Stepwise substitutions in a nanobody against a Photorhabdus protein

The target is a protein, or possibly one domain of it, listed as Photorhabdus luminescens subsp. laumondii TTO1 complete genome segment 17/17.

Target sequence: MINEQDIYERIKQVLANAPRNQYTAELHLQMIKYADELKNITAKDFCEGVGLTQSFGTEFSKMRNLTQRLKTAGLNTDLL

Starting nanobody (VHH), numbered sequentially along the chain: QVQLVESGGGLVRPGGSLRLSCAASGSNYIILEYGWYRQAPGKQRELVARIFNIDDPDYADSVKGRFTISRDNAKNAVYLQMNSLKPEDTAVYYCNADANLDGEDQYWGQGTQVTVSS

Predicted structure:
């Protein structure tokens, strides 16, 4: 069972290796990947945990809201 | 709020070198991209160099091969090594930090003067 701090560290590492032209796309994919595990945290706490400005908080909320419909359409978040 | 402080400017003869430094403070979040910009009197501010991660700097054509940008994430600092300086490099040099790539979380230093003259 992965905890929130471990999730944040995994996301930080992925983002540190993302090229500039893929950074936002990779961030969105990570938000989707962990949306279920992070369902009870605020956007504020997510941004603080990963080390992002609060301007990314809206993106976190949007990606979390999209995730259930994407999974219903066939997305396997384990493969992200 | 991120605060940026530039240093290392000054007066140098053509062909000389200077190293600019910029230290970022007050950030609880990752600075994604640093840049150096310059503005000569009566001209628009122009990009000189920017660095996102450790391996893909972008340079203005006018400085390629002469200037090198680097960053030290442990110190929250960015540097500009300026070699083979020319009179047209005379400008105020500004450090820029971008935390969002979207323009909403950009920060600017107050600038440091570089003068290349005989």
């Amino acid at each position: 069972m992965i905890n929130e701090q471990d999730i944040y560290e995994r996301i930080k590492q992925v983002l540190a290796n993302a090229p500039r032209n893929q950074y936002t796309a990779e961030l969105h994919l990570q938000m989707i990947k962990y949306a279920d595990e992070l369902k009870n945290i605020t956007a504020k706490d997510f941004c603080e945990g990963v080390g992002l400005t609060q301007s990314f908080g809206t993106e976190f909320s949007k990606m979390r809201n999209l995730t259930q419909r994407l999974k219903t359409a066939g997305l396997n978040t384990d493969l992200l | 709020q991120v605060q940026l402080v530039e240093s290392g400017g000054g007066l140098v003869r053509p062909g000389g070198s200077l190293r600019l430094s910029c230290a970022a403070s007050g950030s609880n979040y990752i600075i994604l991209e640093y840049g150096w910009y310059r503005q000569a009197p009566g001209k628009q501010r122009e990009l000189v160099a920017r660095i996102f991660n450790i391996d893909d700097p972008d340079y203005a054509d006018s400085v390629k091969g002469r200037f090198t940008i680097s960053r030290d994430n442990a110190k929250n600092a960015v540097y500009l090594q300026m070699n083979s300086l020319k009179p047209e490099d005379t400008a105020v040099y500004y450090c820029n930090a971008d935390a969002n790539l979207d323009g909403e979380d950009q920060y600017w230093g107050q600038g440091t003067q570089v003068t290349v003259s005989s």

All structures and effects on binding described here are computed, not measured.

Step 1 makes Phe52Ile in the binder's CDR2, and predicted affinity decreases sharply. Phe52 rests against target Pro19, Arg20 and Tyr23, whereas the isoleucine variant cannot be placed reliably. Hydrophobicity alone seems insufficient here, perhaps because a flat ring fits against proline and tyrosine better than a branched chain does.

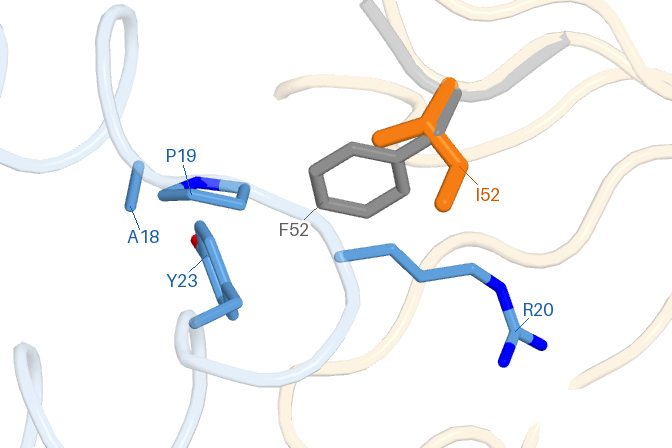
Phe52Ile overlaid on the earlier pose near target Pro19, Arg20 and Tyr23, with the old side chain gray, the new one orange and target residues blue. Dashes in these pictures mark polar contacts in a single prediction; a bond that most other predictions lack is treated as absent in the text.

Step 2, Leu32Thr/Phe52Asp, ranks far lower than the starting design, which remains the parent sequence. Leu32 in CDR1 and Phe52 both lie against target Tyr23, and without them no dependable binding mode emerges. Polar replacements probably cover this patch poorly, even though aspartate could in principle pair with target Arg20.

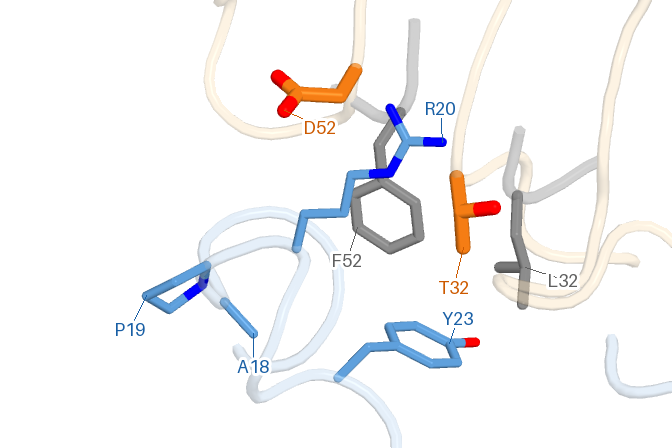
Leu32Thr/Phe52Asp beside target Pro19, Arg20 and Tyr23.

In step 3, Tyr29Ser in CDR1 is predicted to be tolerated, with no clear gain, and is not kept. Serine retains tyrosine's contacts with target Leu52 and Thr53 but loses Gly51, while binder Asn100 gains contact with Thr53. The large ring appears dispensable.

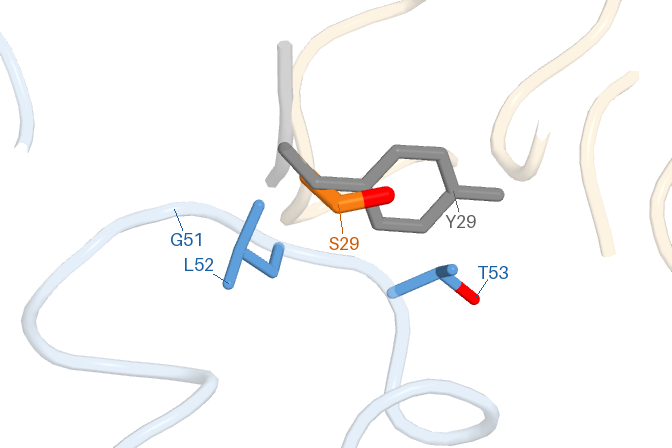
Tyr29Ser beside target Gly51, Leu52 and Thr53.

Step 4 introduces Tyr29Ile/Asn100Met/Glu104Asp and is predicted to weaken binding. In the parent sequence, Tyr29 meets the target's Gly51 to Thr53 loop. In CDR3, Asn100 hydrogen-bonds to target Ser55 and contacts Phe56, and Glu104 grazes Ser55. The variant's placement is uncertain, and no single substitution can be blamed.

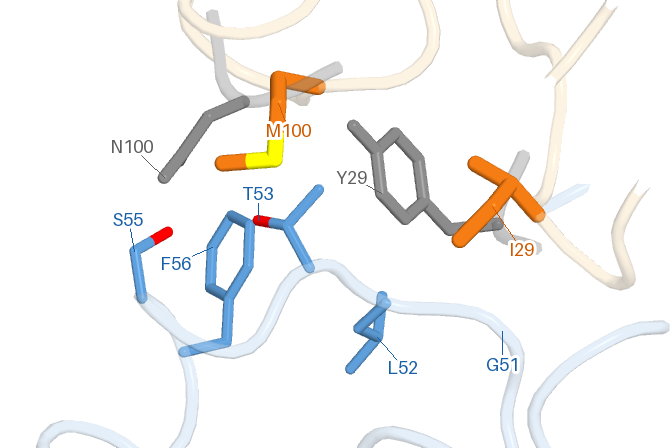
Tyr29Ile/Asn100Met with target Gly51, Thr53, Ser55 and Phe56.

With Ile54Lys/Asp56Pro/Glu104Ser in step 5, predicted affinity increases. In CDR2, Ile54 has no consistent partner, but Lys54 donates a hydrogen bond to target Asn17. Binder position 56 still makes no stable contact, Ser104 only brushes target Ser55 as glutamate does, and binder Leu101 loses contact with target Arg20. The new hydrogen bond is a plausible contributor, although its effect is not isolated. All three substitutions enter the parent sequence.

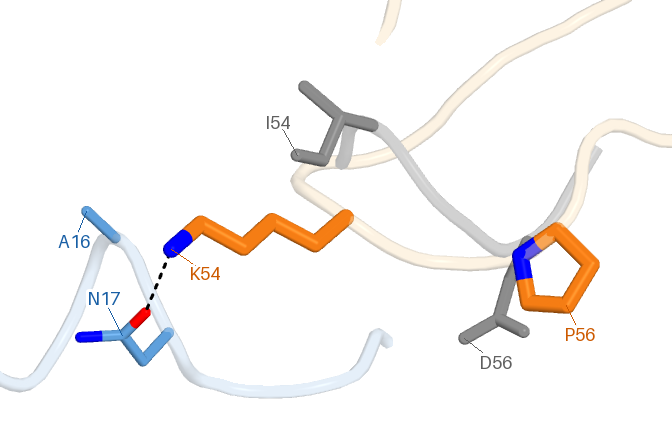
Ile54Lys/Asp56Pro with target Ala16 and Asn17.

Step 6 tests Phe52Gln/Ala99Gly, and the modelled interaction gets much weaker. No well-defined complex is obtained. Ala99 in CDR3 only skims target Thr53 and Phe56, so losing the ring against target Pro19, Arg20 and Tyr23 is the likelier cause, consistent with step 1.

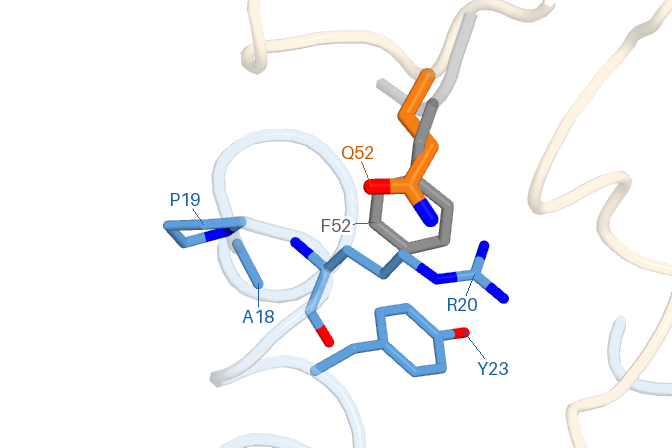
Phe52Gln overlaid on the earlier pose near target Pro19, Arg20 and Tyr23.

Step 7, Ser104Gly, leaves predicted affinity essentially unchanged, and serine stays. Its marginal contact with target Ser55 disappears with the side chain, suggesting that this CDR3 position contributes little in the current parent sequence.

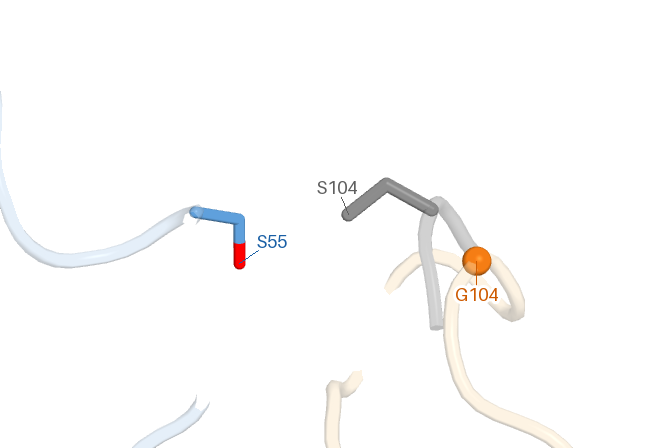
Ser104Gly near target Ser55.

In step 8, Tyr29Thr is predicted to strengthen binding and is carried forward. Tyrosine at this stage lies against target Leu52 and Thr53, whereas threonine makes only glancing contact with Gly51 and Thr53. These contacts do not explain the gain. Because serine is neutral in step 3, smaller size alone is an unlikely reason, and threonine's branched shape may instead suit the CDR1 conformation.

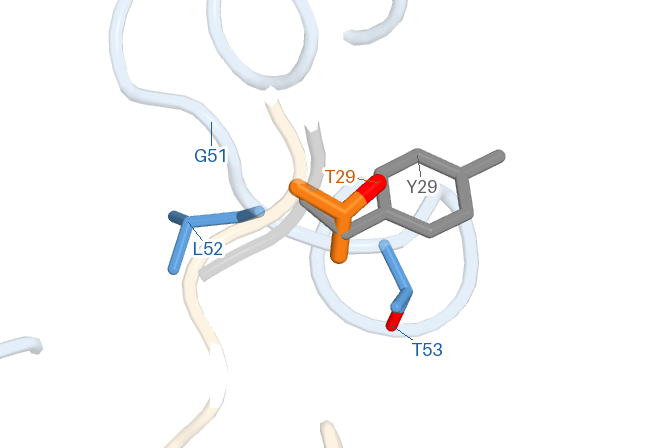
Tyr29Thr beside target Gly51, Leu52 and Thr53.

Step 9 combines Thr29Asn/Phe52Met/Asn53Leu and is predicted to be severely damaging. The variant has no trustworthy placement. In the parent sequence, Asn53 in CDR2 hydrogen-bonds to the backbone of target Leu15 and Ala18 and sits against Ala16. A leucine side chain cannot form those bonds, but the Phe52 ring and the lightly engaged Thr29 are also replaced, so the loss cannot be apportioned.

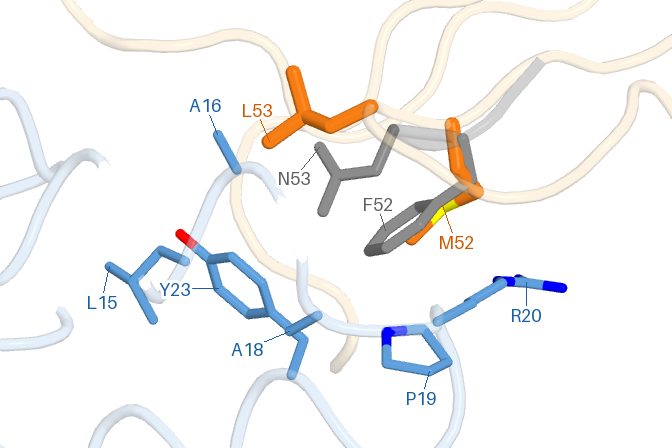
Phe52Met/Asn53Leu with target Leu15, Ala18, Pro19, Arg20 and Tyr23.

Step 10, Asn100Gly, ranks higher and becomes the parent sequence. Glycine gives up asparagine's hydrogen bond to target Ser55 and its contact with Phe56. Binder Leu101 now reaches Phe56 and Lys54 settles against target Asn17, while binder Ile30 loses target Val50. Glycine's small size and backbone freedom may let CDR3 seat better, which would outweigh the lost bond.

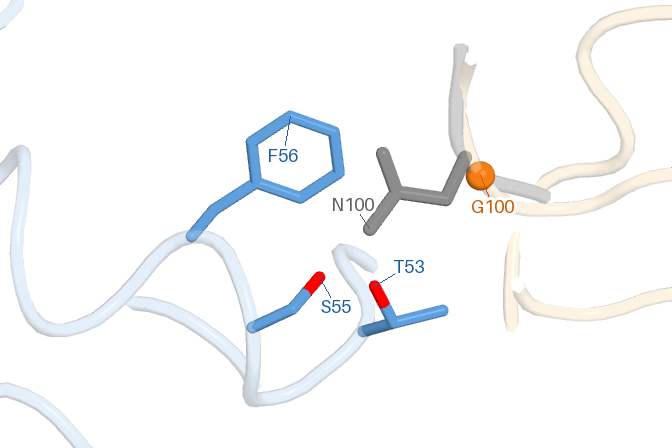
Asn100Gly near target Thr53, Ser55 and Phe56.

Step 11 makes Leu32Phe/Leu101Met, and the modelled interaction gets stronger. Phe32 keeps leucine's contact with target Tyr23, now pairing two aromatic rings. Leu101 touches target Tyr23 and Phe56, whereas the longer, flexible Met101 lies along Ser55, Phe56 and Glu59 and forms a backbone hydrogen bond to Ser55. Binder Ser104 also bonds to Ser55, and Ile30 regains target Val50. Against this, Lys54 loses its packing with target Asn17, and binder Arg50 approaches the similarly charged target Arg20. Both substitutions are kept, with their separate contributions unknown.

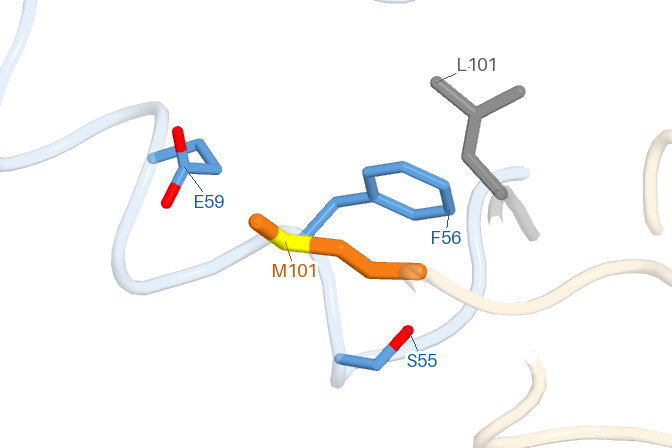
Leu101Met near target Ser55, Phe56 and Glu59, with the earlier binder overlaid on the new pose.

With Thr29Ala in step 12, predicted affinity decreases. Both residues only graze target Gly51 and Thr53. Binder Ile30 trades target Val50 for Lys12, and Phe32 adds contacts with target Leu52 and Phe56. The contacts offer no clear explanation, though the result fits a role for threonine in shaping CDR1.

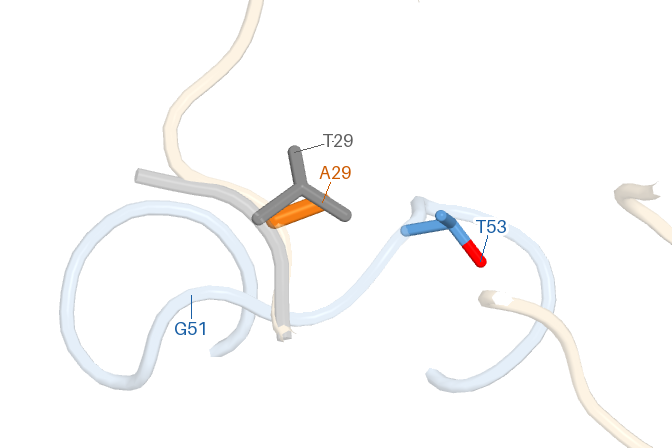
Thr29Ala near target Gly51 and Thr53.

Step 13, Asn53Ala/Lys54Glu/Tyr107Trp, is predicted to weaken binding greatly, and the complex becomes poorly defined. Alanine removes the amide that bonds to the backbone of target Leu15 and Ala18, and glutamate replaces the donor to target Asn17 with an oppositely charged acceptor. Tyr107 in CDR3 hardly reaches target Thr53, making the CDR2 changes the likelier causes, although tryptophan's bulk could also matter.

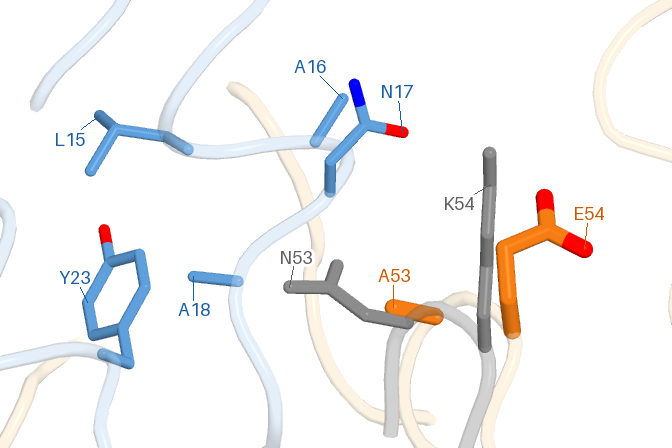
Asn53Ala/Lys54Glu with target Leu15, Ala16, Asn17 and Ala18.

In step 14, Asn28Phe/Phe52Tyr/Asn53Gly ranks far lower, with no reliable arrangement of the two chains. Asn28 in CDR1 has only faint contact with target Gly51. Glycine removes the Asn53 side chain that grips the target backbone, and tyrosine adds a hydroxyl to the ring facing target Pro19, Arg20 and Tyr23. Whether tyrosine alone would be tolerated remains open.

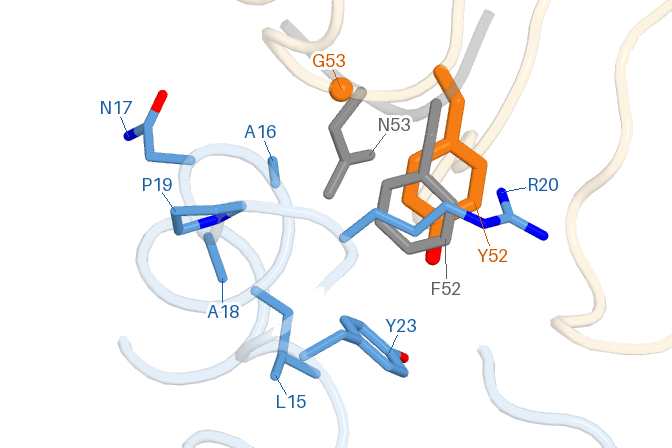
Phe52Tyr/Asn53Gly with target Leu15, Ala18, Pro19, Arg20 and Tyr23.

Step 15 introduces Ala99Gln, which is predicted to be damaging. In the parent sequence, Ala99 now forms a backbone hydrogen bond to target Thr53. Glutamine touches Thr53 without that bond, and binder Met101 loses both its bond and its packing with target Ser55. The longer side chain probably displaces CDR3, and added CDR1 contacts with target Gly51 and Leu52 do not compensate.

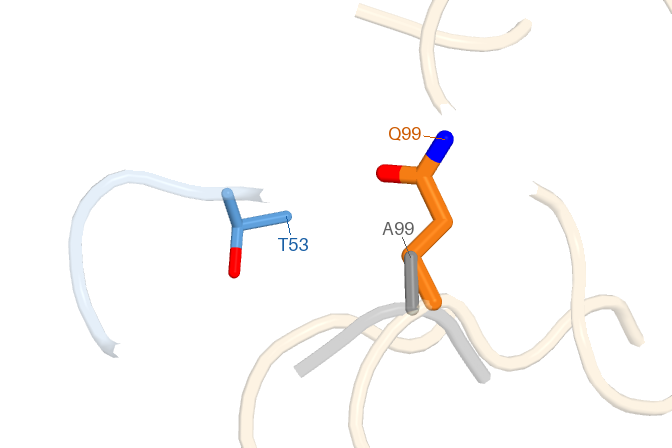
Ala99Gln beside target Thr53.

With Gly100Leu in step 16, the modelled interaction gets much weaker. Glycine lies just within reach of target Thr53, Ser55 and Phe56. Leucine presses against Phe56, but Met101 again loses its hold on Ser55 and now meets target Tyr23. Binder Asn28 gains a bond to the backbone of target Glu48 and binder Arg50 is no longer close to target Arg20, yet neither offsets the loss. As step 10 suggests, a side chain here seems to obstruct the seating of CDR3.

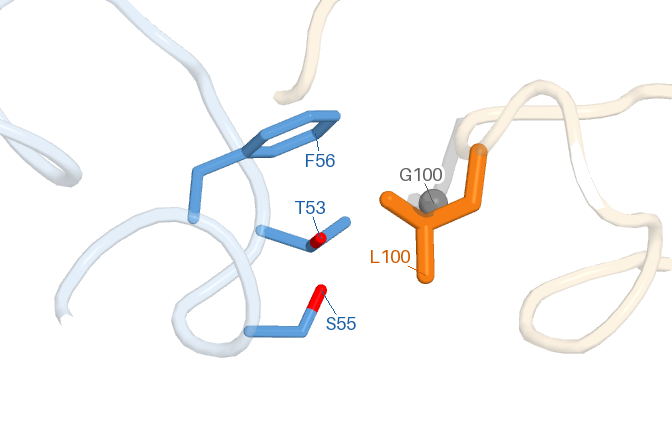
Gly100Leu near target Thr53, Ser55 and Phe56.

The best design is the parent sequence established in step 11, carrying Tyr29Thr/Leu32Phe/Ile54Lys/Asp56Pro/Asn100Gly/Leu101Met/Glu104Ser. It ranks far higher than the start, and its interface is predicted with confidence.

Final sequence: QVQLVESGGGLVRPGGSLRLSCAASGSNTIIFEYGWYRQAPGKQRELVARIFNKDPPDYADSVKGRFTISRDNAKNAVYLQMNSLKPEDTAVYYCNADAGMDGSDQYWGQGTQVTVSS

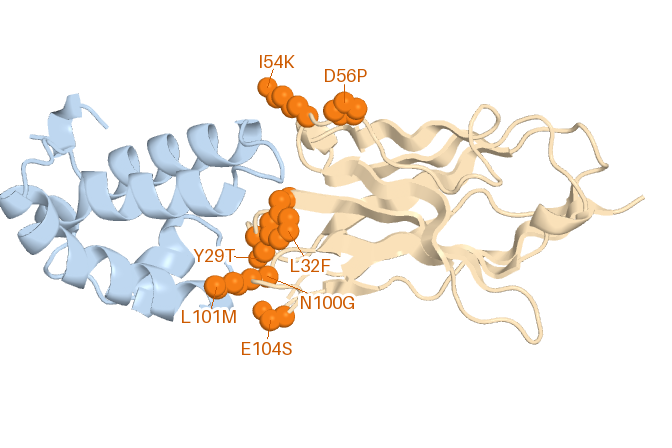
The whole final complex, with the target pale blue, the binder pale orange and side chains that differ from the start as orange spheres.

The predictions favor a binder that engages two regions of this target. Around target Leu15 to Tyr23, they favor phenylalanine at binder position 52, with a hydrophobic residue such as Phe32 sharing target Tyr23. Polar binder residues surround this patch: Asn53 bonds to the target backbone, Lys54 to Asn17 and Asp55 to the backbone of Arg20, while Glu33 forms a salt bridge with Arg20. None of these polar residues is tested alone.

Around target Val50 to Glu59, the predictions favor close backbone approach, with binder Ile30, Ala99 and Met101 hydrogen-bonding to target Gly51, Thr53 and Ser55, respectively. Binder Ser104 and Asp105 add further hydrogen bonds, and the flexible Met101 side chain covers target Phe56. Threonine is the preferred residue among those tried at binder position 29, despite its scant contact. The changes to avoid are removing the ring at position 52, combinations that discard the Asn53 amide, and adding bulk at positions 99 or 100, where alanine and glycine appear to leave CDR3 room to fit.